Student: Which surface of the target does this binder cover? The target is an RNA polymerase sigma24 factor from Micromonosporaceae, and the design is a 93-residue minibinder.

Target sequence: MTFEEYVAARLPALLRQATVLAGDPHVAEDVVQDVLIKAQPKWARICELDAPDAYLRKMIVNELLSARRRVAAALRRERAQWPAPARNDVDVIVLREAILQVIRTLPVRQRLVIALRFYEDMSDADIAALLDCTEGTVRSQASRALAKLREMAATQPVLEDK

Starting design: SNRNYAGILPGKIILGYFDQYASVLSSDLADYFRQEIKIVLSDPDLSNEEKREKLQKIFKSFLREVKRNSGMSDERVERVFSMFNELLDVVLS

In silico complex, binder last:
Amino acid sequence: MTFEEYVAARLPALLRQATVLAGDPHVAEDVVQDVLIKAQPKWARICELDAPDAYLRKMIVNELLSARRRVAAALRRERAQWPAPARNDVDVIVLREAILQVIRTLPVRQRLVIALRFYEDMSDADIAALLDCTEGTVRSQASRALAKLREMAATQPVLEDK
Amino acid sequence: SNRNYAGILPGKIILGYFDQYASVLSSDLADYFRQEIKIVLSDPDLSNEEKREKLQKIFKSFLREVKRNSGMSDERVERVFSMFNELLDVVLS
């Protein structure tokens, strides 16, 4: 499978994943573009891996943790040459928007932990390995993120019509 | 509280988690489970503990069908169910 074939098939899924991880669809677009630019010269190696999608997920996570991401986003002001996401499930978009309101206010590591746990269904051990931290750190970050979610669930009950 | 959670943030979070696994089922079967969840979430006569117990039962049955239709491992089923229970504790508090 060529790089362009992979991107055409997987771009919507990559953008969905990045949107949850980033907490913001515009940040997600910038991150995915940066990841794809970095992946293209490595594609011959990446496509032979047991889990190419997991490799790209690690690249997305690393990009979100990088301070250089903000500089790269500024340099790419002309929006992507990549196609817009082929999102066709309006109800799914609305449900994700509700959760994005919660997680976008979290510190980046708390957001990553909660997104990886609930939307990527990763174990705490695998999350710890991905984020280069301990399982204890993963659990404490998750606990703080869930406390914020509980607070928001109690105080913002009306999100259905927006 | 006995609240109607359908259509508000707690209910949207629960249904959003359900929906990420529902695509492996036929639309009729996915809709059946979705409506069962909505009925429980919207019932003003159920306590939060009763809602939690009913939602756990529905989701367990749902995951049995997901496993049958996707080959999800027993370990993954257990992890997904544990995460669902954690979400319930958070949003139905």

Tutor: It covers a largely hydrophobic patch on the target's helices, edged by charged residues and loops, mainly using its own helices 1 and 4. All the structures and binding effects we discuss are computed, with nothing measured.

Student: Let's compare each step with the incumbent, the best design so far. Binder Val90, in helix 4, rests against target Leu146, Leu149 and Arg150. What does V90A do?

Tutor: It is predicted to be very helpful, and the variant becomes the incumbent. Ala90 keeps only the Leu149 contact, but binder Ile13 now reaches target Ala98, and binder Val91 reaches target Ala153. The smaller side chain probably lets both helices settle more snugly.

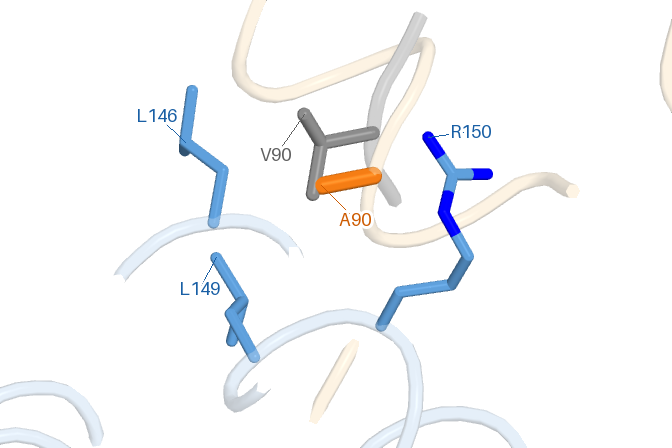
V90A is shown with target Leu146, Leu149 and Arg150, the old side chain in gray, the new one in orange and target residues in blue. Only one of the repeated predictions is pictured each time, with dashes for its possible hydrogen bonds; the description keeps to bonds found in a majority of the models.

Student: Binder Pro10, in helix 1, lies against target Ala153 and Gln156. How does P10Y fare?

Tutor: This replacement is predicted to be very harmful. The binder can no longer be placed reliably on the target, perhaps because the bulky ring does not fit where proline did.

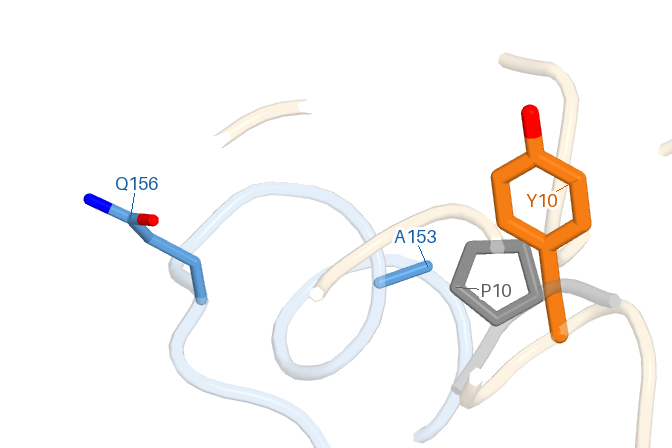
P10Y is shown beside target Ala153 and Gln156.

Student: What about R3I? Arg3, in the binder's opening loop, only grazes target Val158.

Tutor: It is predicted to be harmful. Ile3 has no lasting target contact, binder Ile13 loses target Ala98, and a backbone hydrogen bond between binder Asp89 and target Arg150 disappears. A hydrophobic residue may change how the loop lies, disturbing the interface indirectly.

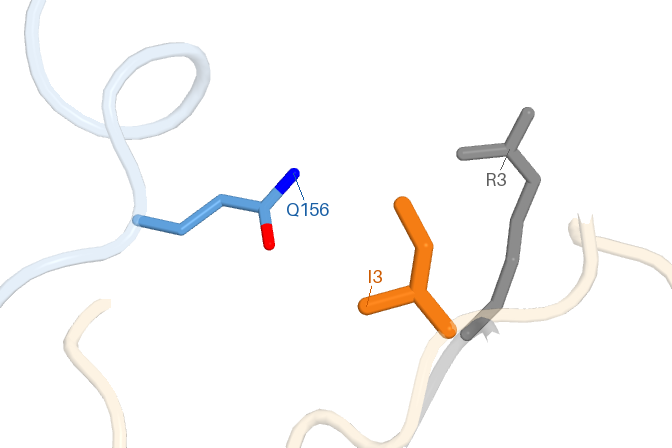
R3I appears with target Gln156.

Student: Its neighbor Asn4 makes no consistent contact with the target. What happens with N4L?

Tutor: The prediction is that it is very harmful. Leu4 finds no steady partner either, and binder Ile13 parts from target Ala98 and Ile99. Asparagine often stabilizes turns, so it may help the loop position helix 1.

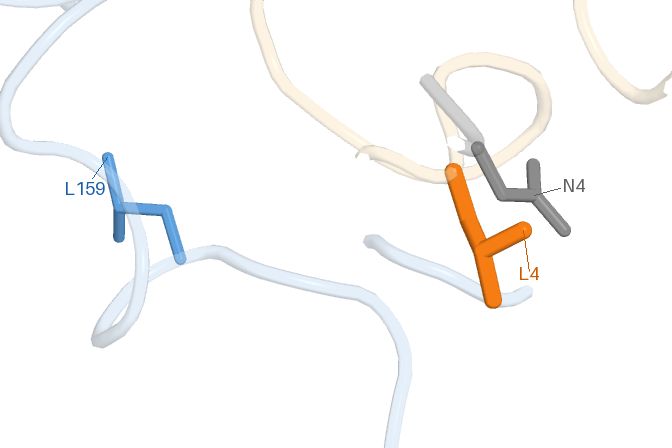
N4L appears with target Leu159.

Student: P10N puts a small polar residue where the binder's proline meets target Ala153 and Gln156. What is the result?

Tutor: It is predicted to be very harmful, leaving no dependable binding arrangement. Asparagine is much smaller than tyrosine, so bulk alone is unlikely to explain both results. Proline's rigid ring probably shapes the beginning of helix 1.

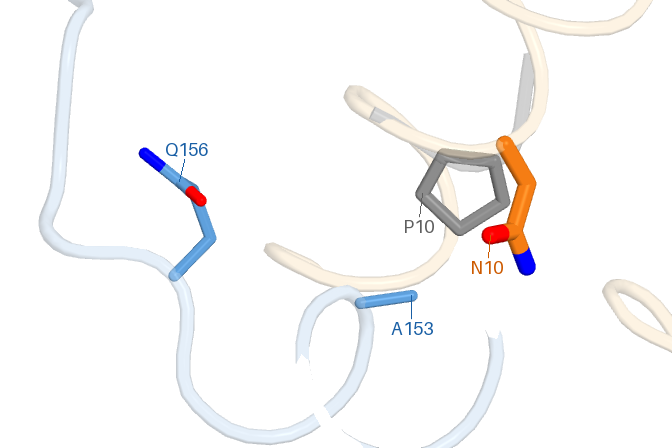
P10N is drawn next to target Ala153 and Gln156.

Student: D19K reverses a charge on binder helix 1. In the incumbent, Asp19 has no stable target contact. Does it matter?

Tutor: Yes, it is predicted to be helpful, and the incumbent now carries V90A+D19K. Lys19 has no steady contact itself. Elsewhere, binder Gln20, Met83 and Ala90 gain packing against target Phe118, Ile114 and Arg150, respectively, while binder Leu9 loses target Ala98 and binder Pro10 eases away from target Ala153. The altered charge may shift how the binder sits, but the contacts offer no direct explanation.

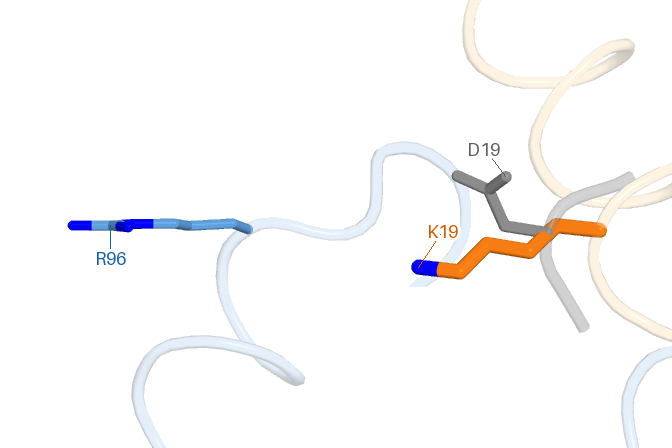
D19K is shown with target Arg96.

Student: Ala6, in the binder's opening loop, has no regular partner on the target. How does A6V compare?

Tutor: This step is predicted to be very harmful. Val6 also lacks a partner, although binder Ile8 gains target Leu159 and binder Leu9 gains target Ala98 and Gln156. Those additions don't account for the result, and they show that extra contacts need not mean a better design.

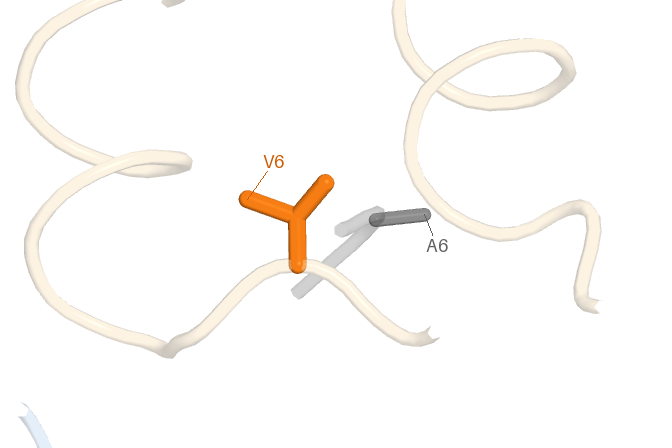
A6V is shown, with no target residue near enough to draw.

Student: And I37M? Ile37 belongs to binder helix 2 and does not steadily touch the target.

Tutor: It is predicted to be highly harmful. Met37 makes no steady contact, yet the binder shifts. Its Ser93 gains a hydrogen bond to target Arg150, its Ala90 loses that arginine, and its Leu9 loses target Val102 and Met152. Isoleucine may support the internal packing that aligns the binding helices.

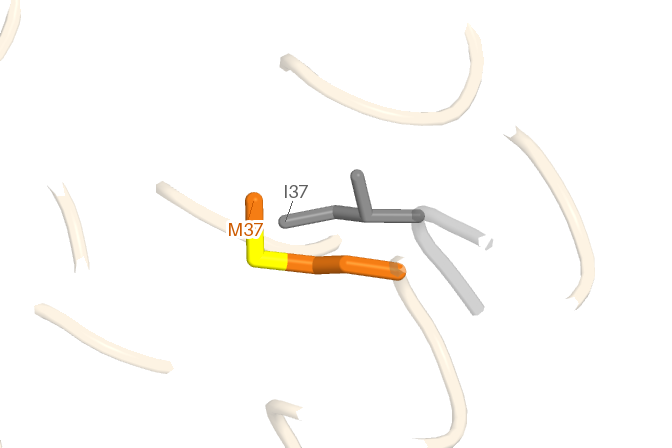
I37M is shown, with no target residue within drawing range.

Student: Binder Tyr21, in helix 1, brushes target Phe118 and Asp121. What comes of removing its hydroxyl with Y21F?

Tutor: That is predicted to be very harmful. Phe21 retains just a faint contact with Asp121. So small a difference hardly explains the outcome, though the hydroxyl may serve the binder's own fold or suit the polar surroundings.

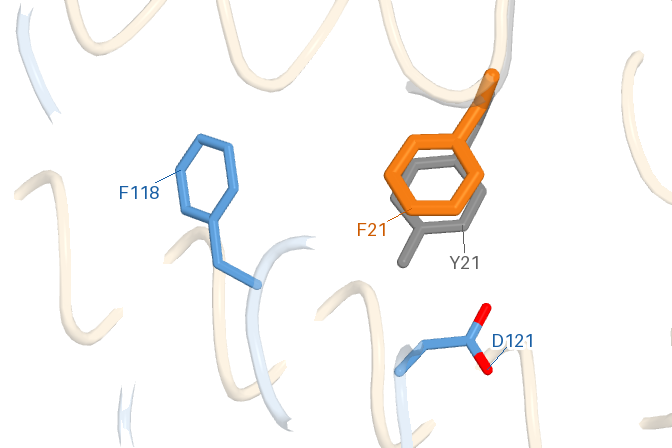
Y21F is drawn with target Phe118 and Asp121.

Student: Binder Arg79, in helix 4, hydrogen-bonds to the backbone of target Asp121 and leans on target Ser123. What does R79K do?

Tutor: Lysine is predicted to be very harmful here, and no trustworthy placement of the binder emerges. Positive charge alone seems insufficient. Arginine's longer reach and flat guanidinium group probably suit that backbone contact better.

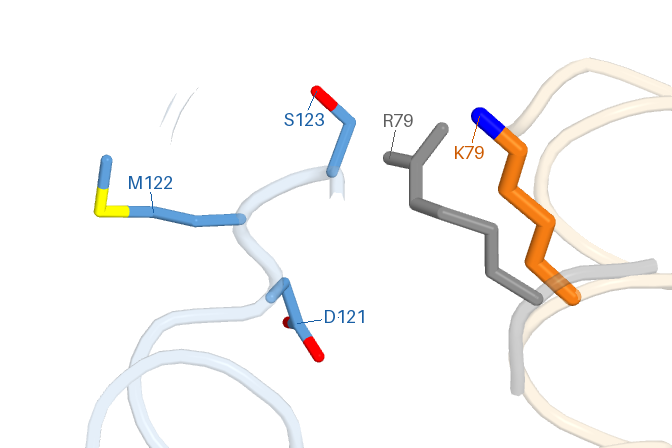
R79K appears beside target Asp121, Met122 and Ser123.

Student: Binder Ala90 now touches target Leu149 and Arg150. What about A90E?

Tutor: The replacement is predicted to be very harmful, and the binder's position becomes uncertain. Glutamate could in principle pair with Arg150, but it probably forces a large, charged group into a tight space beside leucines.

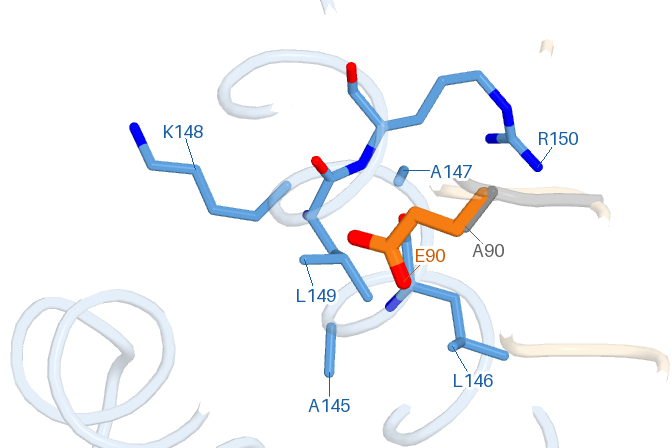
The A90E variant is overlaid on the earlier design's pose, with target Ala145, Leu146, Ala147, Lys148, Leu149 and Arg150.

Student: R79N puts an amide in place of the binder arginine that reaches target Asp121 and Ser123. How does it do?

Tutor: It too is predicted to be very harmful, with no reliable complex to inspect. Asparagine can donate hydrogen bonds, but it is probably too short to span this gap, and it gives up the charge.

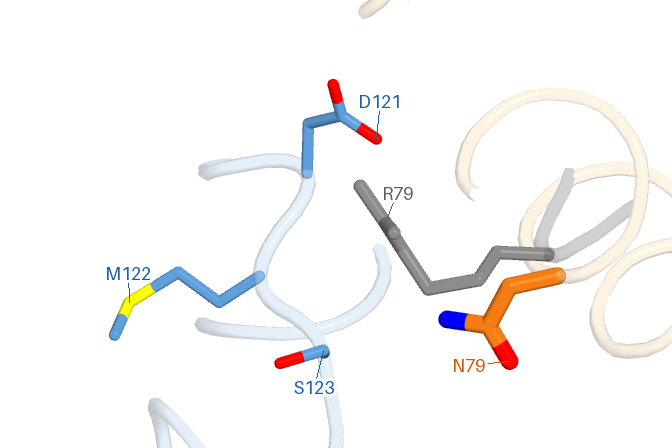
R79N is shown with target Asp121, Met122 and Ser123.

Student: Binder Tyr17, in helix 1, presses against target Phe118. What is the effect of Y17L?

Tutor: It is predicted to be highly harmful, and the binder has no well-defined seat. Leucine is hydrophobic, but it lacks the broad aromatic face and reach that probably make tyrosine a good partner for Phe118.

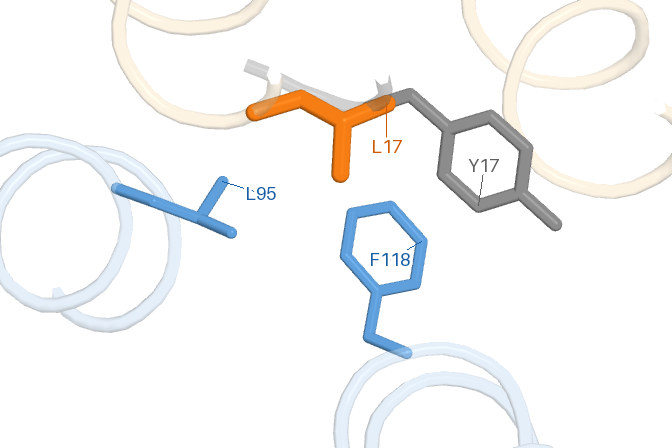
Y17L is drawn with target Leu95 and Phe118.

Student: A90G removes the binder methyl group that meets target Leu149 and Arg150. What follows?

Tutor: Glycine is predicted to be very harmful, giving no convincing bound arrangement. It likely sacrifices useful packing and makes helix 4 more flexible, so the benefit of shrinking this residue appears to stop at alanine.

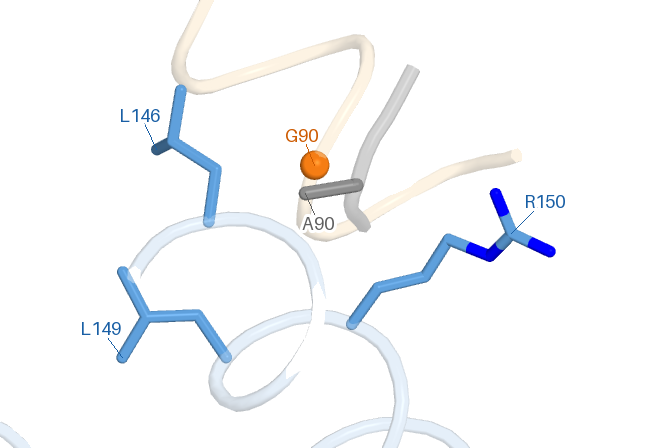
A90G appears with target Leu146, Leu149 and Arg150.

Student: A90V exchanges that same alanine, against target Leu149 and Arg150, for the starting valine. How does it fare with D19K present?

Tutor: Going back is predicted to be very harmful. Val90 touches both residues and adds target Leu146, but binder Ile13 loses target Ala98. This mirrors V90A and supports the idea that valine props the binder slightly away from the target.

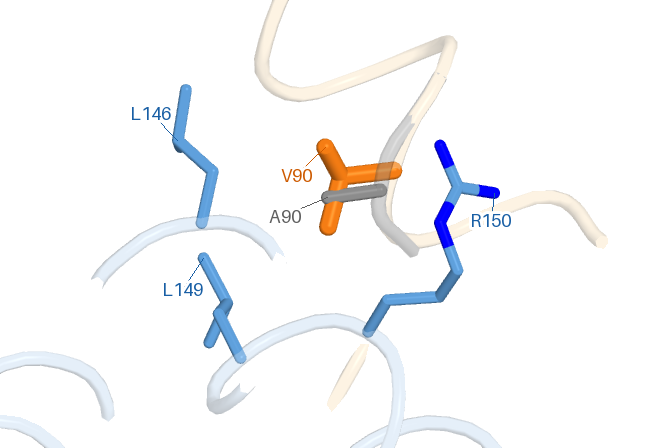
A90V is shown beside target Leu146, Leu149 and Arg150.

Student: What about R79Y, where the binder's arginine bonds to the target's Asp121 backbone and touches Ser123?

Tutor: This step is predicted to be very harmful, with the binding geometry unresolved. A rigid ring probably cannot put its hydroxyl where arginine donates its hydrogen bond. As with lysine and asparagine, the inference is that both reach and shape matter.

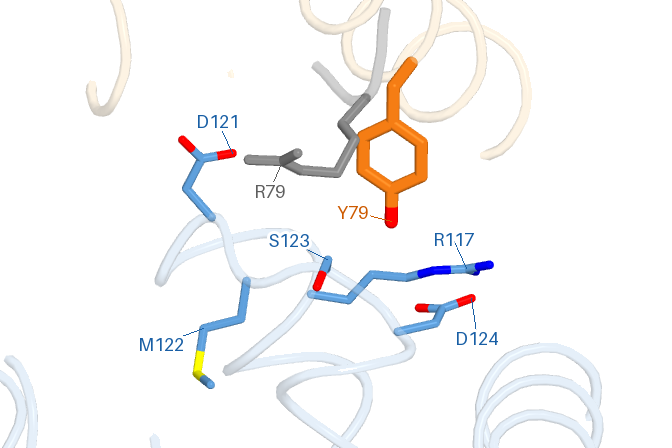
R79Y is drawn with target Arg117, Asp121, Met122, Ser123 and Asp124.

Student: In the incumbent, binder Pro10 only skims target Ala153. What does P10V do?

Tutor: Valine is predicted to be very harmful, and the binder cannot be positioned with confidence. Aromatic, polar and small hydrophobic replacements all fare poorly here, suggesting that proline matters more for backbone shape than for contact.

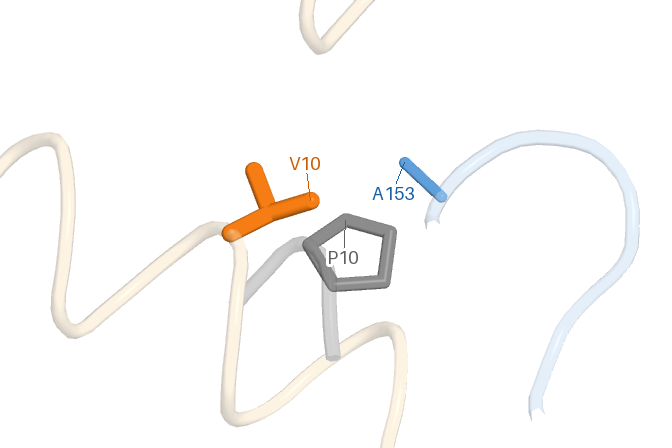
P10V appears next to target Ala153.

Student: Which design ranks highest overall?

Tutor: The one carrying V90A+D19K. Relative to the start, the pair is predicted to be very helpful, and the interface is modelled with confidence.

Final design: SNRNYAGILPGKIILGYFKQYASVLSSDLADYFRQEIKIVLSDPDLSNEEKREKLQKIFKSFLREVKRNSGMSDERVERVFSMFNELLDAVLS

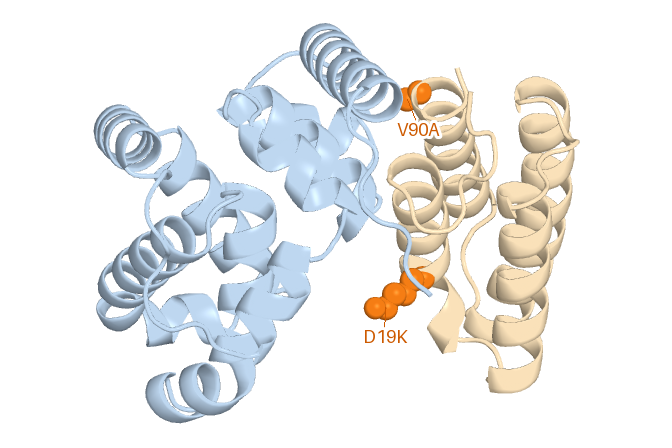
The whole final complex is shown with the target in pale blue, the binder in pale orange and the side chains changed by V90A+D19K as orange spheres.

Student: So what does this target want from a binder?

Tutor: The predictions favor two helices with closely fitting hydrophobic faces. On binder helix 1, Leu9 covers target Val102, Met152 and Ala153, while Ile13 covers target Ala98, Ile99 and Leu149. Target Phe118 is surrounded by the binder's aromatic Tyr17, nonpolar Met83 and Leu87, and Gln20, which also hydrogen-bonds to its backbone. Binder Ala90 and Val91 meet target Leu149, and alanine is favored at position 90 over valine, glutamate and glycine.

Around the rim, they favor complementary polar groups. Binder Arg79 bonds to the backbone of target Asp121, and binder Arg76, Glu86 and Lys12 form salt bridges with target Asp121, Arg117 and Asp161, respectively, though no step tests those bridges directly. Lysine is preferred to aspartate at binder position 19.

The predictions argue against giving up the binder's Pro10, Arg79, Tyr17 ring or Tyr21 hydroxyl. They also disfavor more hydrophobic residues at loop positions 3, 4 and 6, and methionine at 37, even though those binder positions have little or no contact with the target.